# Shaping a nanobody against Cas2

The target is the bacterial CRISPR-associated endoribonuclease Cas2: MAIFYEVLVSYDIEDNKNRKKLFEELKDMGLNSIQKSVFWGELKVAEVNILPHLFEKYCKERDKAFFVKANLSKDILKNSFGYDKEDFERKDFLYV

The starting nanobody is: EVQLVESGGGLVQPGGSLTLSCAASGFTFSDYSLAWYRQAPGKKRELVAGIFGGKYLLYMDSVKGRFTISRDNAKNSVYLQMNSLRAEDTAVYYCAREDIDEDTFVISYHWGQGTLVTVSS

In silico complex, binder last:
């Protein structure tokens, strides 16, 4: 059974092409776009390593990006506005 | 003990091809991200291509379309197929296993010894 981390990714990228490319890479990894330039979801331990490389590829001198552990699937709706359960569902538990 | 052993480097003419191999041992190969880095004289070591989480591929722009990274979990091996080689591809190529500290998310590396690729007339 693989170990998964819940990860929050946030970026502020000036160039439209680079911002779009990072958006698509994060979406293709199965992360949820929960706000403009904010993604959340689950990654296997080995998958987390790609994030710094994606930042190096798409961020320039004035851009900012970070990621952190963020266990949001548990009770985040109690502390949020405008979100549904589906926004914080773990996508990988069902490959049916 | 983690071990990574590169092979397949050599002298090749511009436009030529090489296949680099990296044999891995001492860990559960399928659980880890594997990457090829390169370091030219006087330059810093840079990512060439990586397989992250067993399926997510990333290439540096200058090699995209020319190089292909692949892995064979049954042979505990990762490969770099290099086509259309250019003089600027001359470097020592390193196989790496990328580890991540689960508390800090800081990446650390287990490196192979490197294999020299020289692209010259």
């Amino acid at each position: 059974m693989a170990i998964f981390y819940e990860v929050l990714v946030s970026y502020d990228i000036e160039d439209n092409k680079n911002r779009k490319k990072l958006f698509e890479e994060l979406k293709d990894m199965g992360l949820n776009s929960i706000q403009k330039s904010v993604f959340w979801g689950e990654l296997k331990v080995a998958e987390v390593n790609i994030l710094p490389h994606l930042f190096e590829k798409y961020c320039k001198e004035r851009d900012k990006a970070f990621f952190v552990k963020a266990n949001l699937s548990k009770d985040i709706l109690k502390n949020s506005f405008g979100y549904d359960k589906e926004d914080f569902e773990r996508k990988d538990f069902l490959y049916v | 003990e983690v071990q990574l052993v590169e092979s397949g480097g050599g002298l090749v003419q511009p436009g030529g091809s090489l296949t680099l191999s990296c044999a891995a041992s001492g860990f559960t190969f399928s659980d880890y991200s594997l990457a090829w880095y390169r370091q030219a004289p006087g330059k810093k070591r840079e990512l060439v291509a990586g397989i992250f989480g067993g399926k997510y591929l990333l290439y540096m722009d200058s090699v995209k379309g020319r190089f292909t990274i692949s892995r064979d979990n049954a042979k505990n091996s990762v490969y770099l197929q290099m086509n259309s080689l250019r003089a600027e591809d001359t470097a020592v190529y390193y196989c790496a296993r990328e580890d991540i500290d689960e508390d800090t998310f800081v990446i650390s590396y287990h490196w192979g010894q490197g294999t020299l690729v020289t692209v010259s007339s």

The site centres on a Cas2 helix running from Val45 to Lys57, beside a strand patch formed by Tyr5, Phe67 and Lys69. The binder's CDR2 loop lies against the helix, while CDR3 spans both surfaces. Numbering is sequential along each chain, not an antibody scheme. All structures and outcomes are computed, and none is confirmed by experiment.

## Round 1: Tyr56Phe, Leu58Phe, Glu102Pro

What do two CDR2 phenylalanines and a CDR3 proline do? The design ranks better and becomes the incumbent, the base for further replacements. Phe56 loses a hydrogen bond but still rests on target Met29 and Glu47, and Phe58 trades target Leu54 for Ile50. Pro102 stays against target Tyr5 without glutamate's hydrogen bond, perhaps stiffening the loop, while binder Asp103 gains a salt bridge to target Lys69. No replacement can take sole credit.

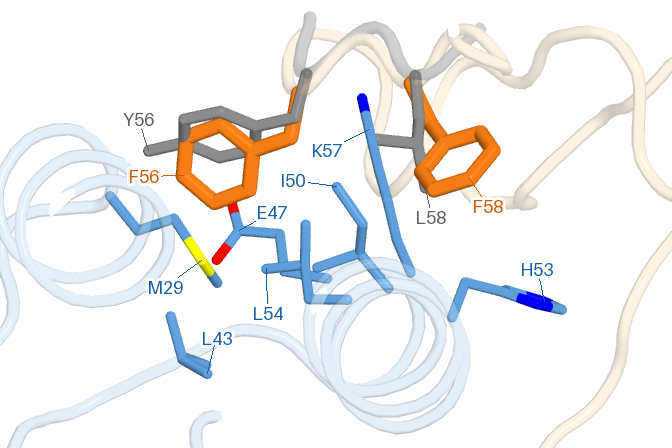
Leu58Phe and Tyr56Phe near target Met29, Ile50 and His53, with old side chains gray, new ones orange and target residues blue. These views use one predicted model apiece and draw its polar contacts as dashes; the discussion ignores those that don't recur across predictions.

## Round 2: Glu98Met, Ile100Phe, Pro102Glu

How does CDR3 fare with methionine, phenylalanine and no proline? It ranks far worse, with no reliable pose. Losing Glu98's hydrogen bond to target His53 may matter, as may replacing Ile100 against target Val45 and Val48.

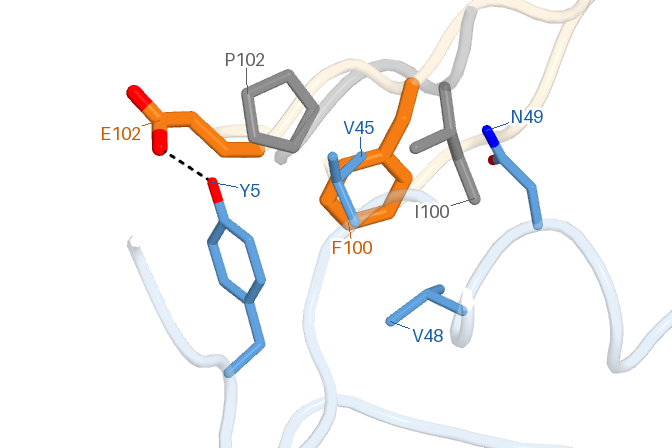
Ile100Phe and Pro102Glu with target Tyr5, Val45 and Val48.

## Round 3: Gly53His, Asp99Leu, Ile100Arg

What if histidine enters CDR2, and leucine and arginine enter CDR3? The variant ranks far worse and cannot be placed confidently. Binder Gly53 and Asp99 only graze Cas2, whereas Ile100 covers two target valines, plausibly a poor home for a charge.

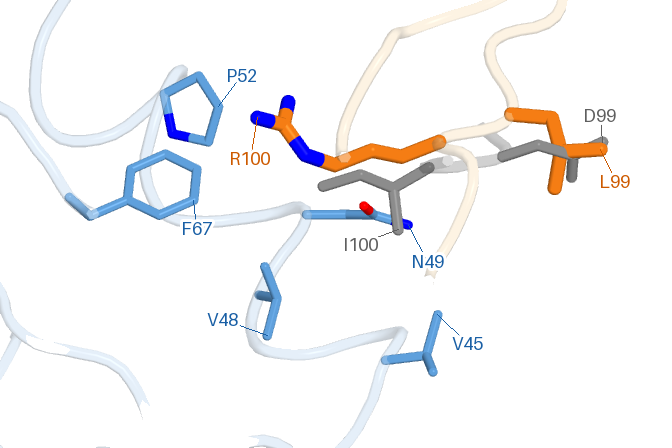
Ile100Arg and Asp99Leu with target Val45, Val48 and Asn49.

## Round 4: Asp31Tyr, Phe52Asp, Ile107Leu

What comes of one replacement in each CDR? The ranking is far worse and the pose uncertain. One suspect is Asp52, which puts a small charged group where a ring covered target Asn49, Ile50 and His53.

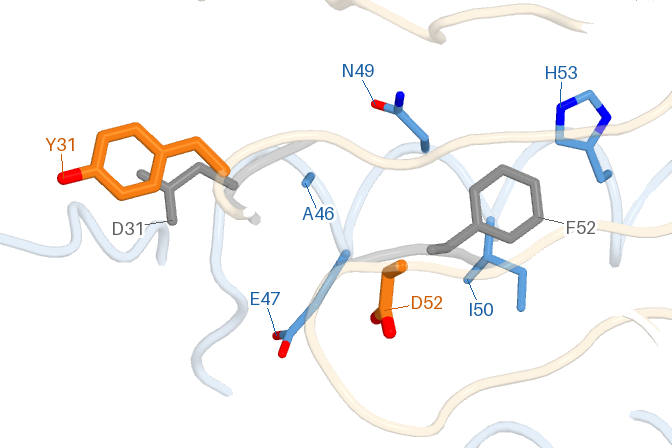
Phe52Asp and Asp31Tyr, laid onto the earlier pose, with target Ala46, Ile50 and His53.

## Round 5: Gly53Ser, Phe58Trp, Ile100Thr, Asp103Tyr

Do two small hydroxyl side chains and two large rings suit the site? Together they rank far worse, and no clear pose emerges. Tyr103 cannot keep the salt bridge to target Lys69, and Thr100 offers the target valines less nonpolar surface; either could contribute.

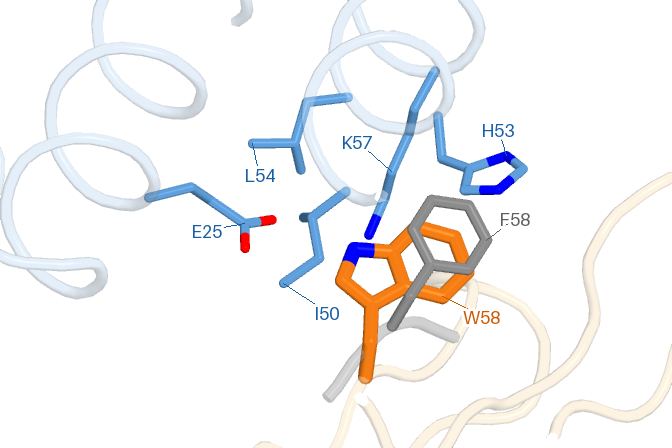
Phe58Trp with target Ile50, His53 and Lys57.

## Round 6: Phe52Arg, Gly53Asp

Can CDR2 carry adjacent opposite charges? This pair ranks far worse, leaving the pose unresolved. The ring over target Ile50 is gone, and binder Asp53 may be repelled by nearby target Glu47.

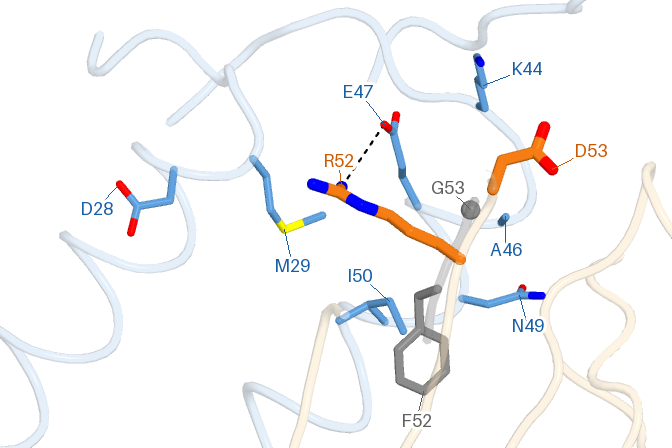
Phe52Arg and Gly53Asp with target Ala46, Glu47 and Ile50.

## Round 7: Phe56Tyr, Phe58Leu, Ile100Phe, Pro102Glu

What if round 1 is undone and Phe100 added? The result ranks far worse than the incumbent and lacks a dependable pose. It differs from the start only at position 100, suggesting that the ring fits poorly in this background.

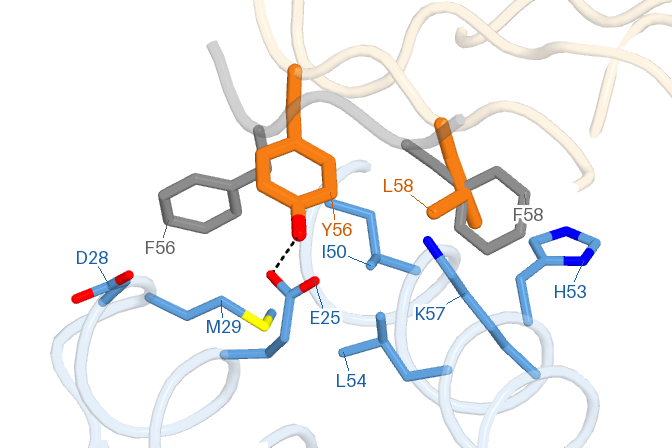
Phe56Tyr and Phe58Leu with target Met29, Ile50 and His53.

## Round 8: Tyr32Leu, Leu34Met

Do two CDR1 replacements matter? They rank better, giving a new incumbent. Neither new residue touches Cas2 consistently. Elsewhere, binder Asp61 gains a salt bridge to target Lys21, Phe56 shifts from target Met29 to Ala46, and two hydrogen bonds disappear. These mixed changes do not clearly explain the gain.

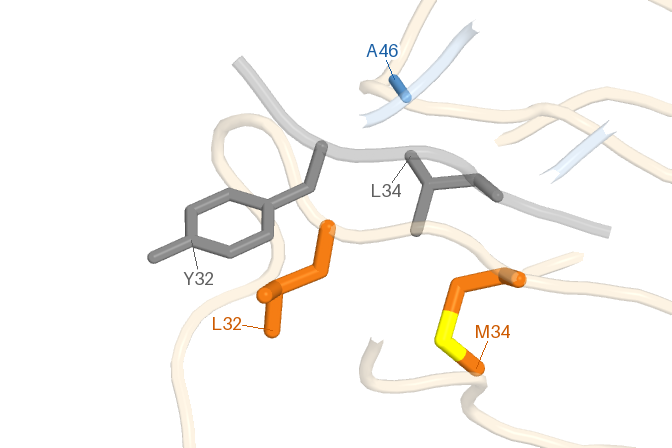
Tyr32Leu and Leu34Met with target Ala46.

## Round 9: Phe58Ile, Ile100Trp

What about shrinking position 58 while enlarging 100? The design ranks far worse, without a trustworthy pose. Tryptophan may be too bulky beside target Val45 and Val48, though the binder also loses a ring from target His53, Leu54 and Lys57.

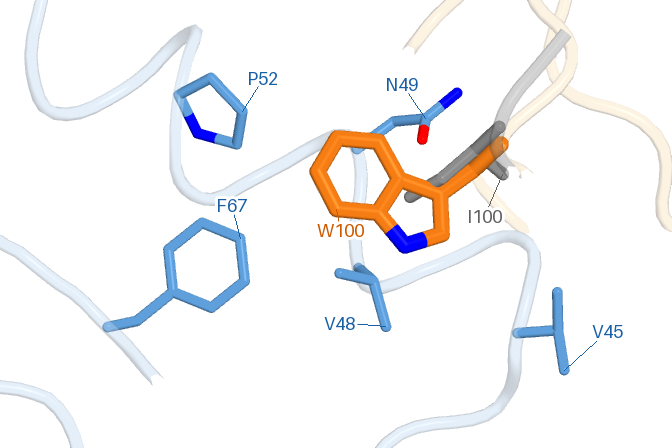
Ile100Trp with target Val45, Val48 and Asn49.

## Round 10: Phe56Tyr, Ile100Phe, Pro102Glu

How does this incumbent take Phe100 with Tyr56 and Glu102 restored? It ranks worse. Tyr56 adds a hydrogen bond to target Glu47, Glu102 adds one to target Tyr5, and Phe100 keeps isoleucine's partners. The contacts leave the decline unexplained, a reminder that extra hydrogen bonds guarantee nothing.

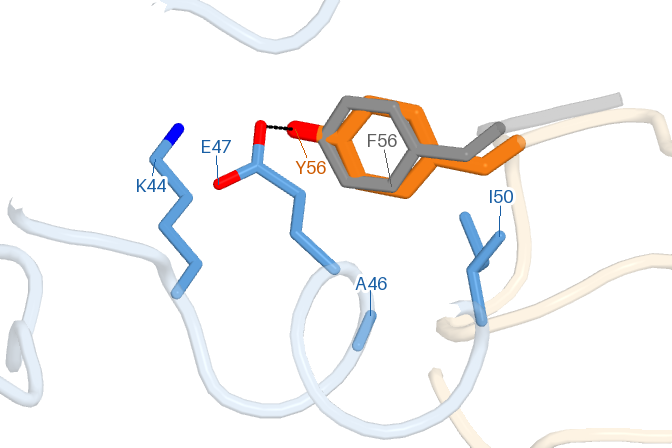
Phe56Tyr with target Ala46, Glu47 and Ile50.

## Round 11: Phe56Asn, Ile100Phe, Asp103Glu, Phe105Gly

What happens when two rings go, another arrives and an acid lengthens? The variant ranks worse. Gly105 gives up phenylalanine's packing across the strand patch and target Val48, Asn56 retains only target Ile50, and Phe100 misses target Val45. Glu103's bonds to target Tyr5 and Lys69 apparently cannot compensate.

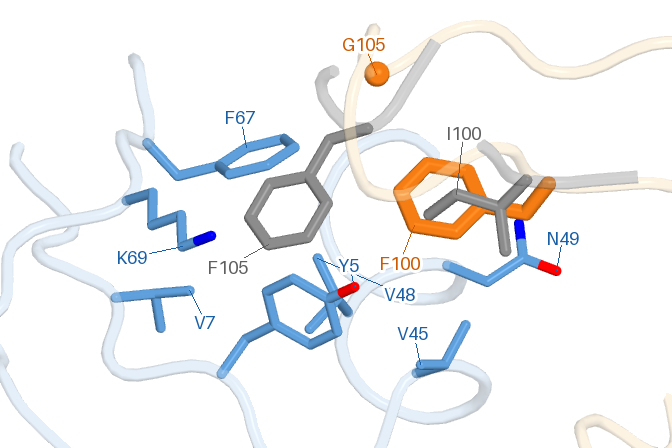
Ile100Phe and Phe105Gly with target Tyr5, Val48 and Phe67.

## Round 12: Phe56His, Ile100His, Ile107Asn

Can polar side chains stand in for three hydrophobic ones? These rank far worse. His56 and Asn107 gain hydrogen bonds to target Glu47 and Asn49 respectively, but His100 loses target Asn49, and CDR3's backbone bonds to target Lys69 vanish. Burying polar groups may cost more than their bonds repay.

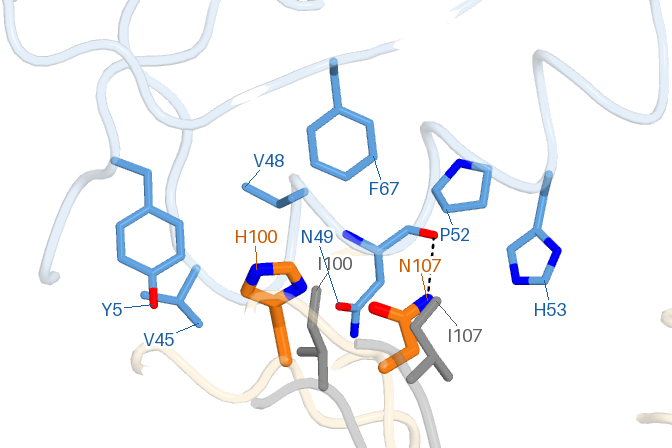
Ile100His and Ile107Asn with target Val45, Val48 and Asn49.

## Round 13: Leu32Tyr, Phe52Tyr, Phe58Leu, Ile100Met

Where do two reversions, an added hydroxyl and a methionine lead? The combination ranks better and takes over as incumbent. Tyr52 keeps the ring's packing and adds a hydrogen bond to target His53. Flexible Met100 keeps isoleucine's partners and also reaches target Pro52. Leu58 lies on target Ile50 and His53, while Tyr32 makes no lasting contact. Extending existing contacts plausibly helps, though no replacement is tested alone.

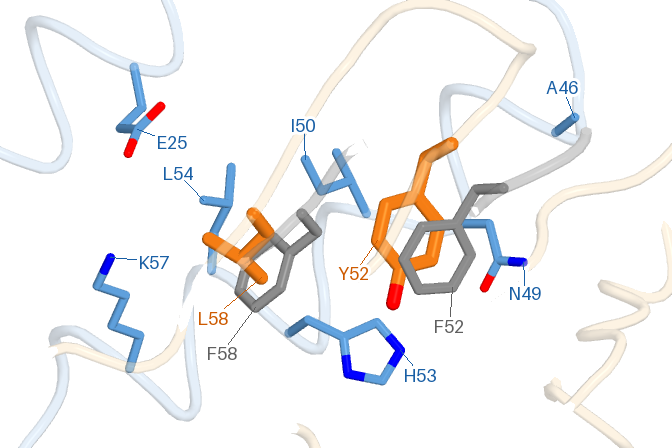
Phe52Tyr and Phe58Leu with target Asn49, Ile50 and His53.

## Round 14: Glu98Ser, Asp103Ser, Phe105Trp

What if CDR3 swaps two acids for serines and enlarges its ring? It ranks far worse. Trp105 touches more of the strand patch, but Ser98 leaves target His53 for Asn49, and Ser103 holds target Lys69 by a backbone hydrogen bond instead of a salt bridge. Losing the acids may outweigh the broader packing.

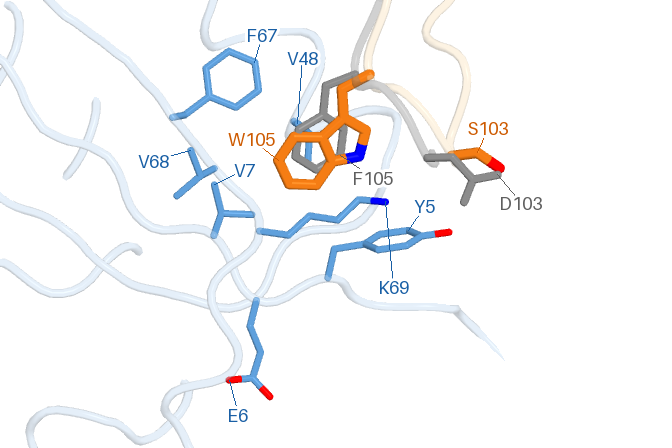
Phe105Trp and Asp103Ser with target Tyr5, Phe67 and Lys69.

## Round 15: Phe56His, Asp103Glu, Ile107Tyr, Tyr109His

How do two histidines, a longer acid and a tyrosine rank? Far worse than the incumbent. His56 keeps phenylalanine's partners and His109 sits off the interface. Likelier causes are Glu103, which loses the salt bridge to target Lys69, and bulky Tyr107, which exchanges target Asn49 for His53.

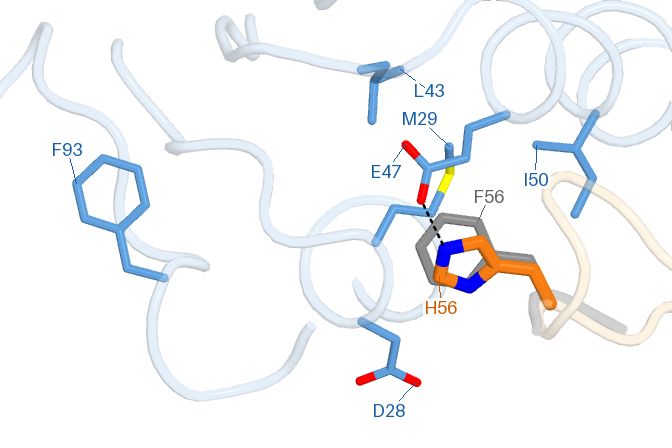
Phe56His with target Met29 and Glu47.

## Round 16: Tyr52Phe, Phe56His, Phe105Leu

What follows from dropping a hydroxyl and replacing two phenylalanines? The design ranks worse. Phe52 loses the hydrogen bond to target His53, while Leu105 trades target Val7 and Val48 for Tyr5 and Val68, and binder Met100 loses some packing. His56's new bond to target Glu47 seems insufficient to offset this.

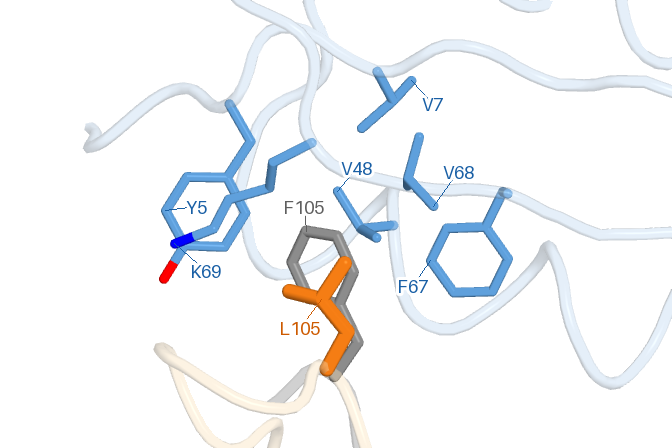
Phe105Leu with target Val7, Val48 and Phe67.

## The resulting design

The round 13 design is the overall best, ranking far better than the start: EVQLVESGGGLVQPGGSLTLSCAASGFTFSDYSMAWYRQAPGKKRELVAGIYGGKFLLYMDSVKGRFTISRDNAKNSVYLQMNSLRAEDTAVYYCAREDMDPDTFVISYHWGQGTLVTVSS

It carries Leu34Met, Phe52Tyr, Tyr56Phe, Ile100Met and Glu102Pro, and its interface is predicted with moderate confidence.

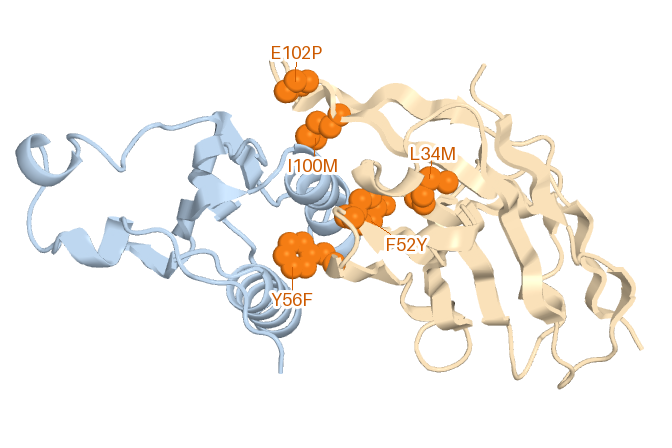
The final complex, with Cas2 pale blue, the binder pale orange and side chains that differ from the start as orange spheres.

## What Cas2 asks of a binder

Because replacements come in groups, each preference is an inference. Along the target helix, the predictions favor an aromatic at binder position 52, ideally tyrosine bonding to target His53, with binder Glu98 engaging the same histidine. They favor phenylalanine at 56, leucine or phenylalanine at 58, and methionine or isoleucine at 100 over target Val45 and Val48, with binder Ile107 beside target Pro52.

At the strand patch, they favor binder Pro102 against target Tyr5, Asp103 paired with target Lys69, and Phe105 across target Val7, Val48 and Phe67.

They disfavor charges at binder position 52, rings or polar groups at 100, and combinations that replace Gly53 or trade hydrophobic packing for extra hydrogen bonds.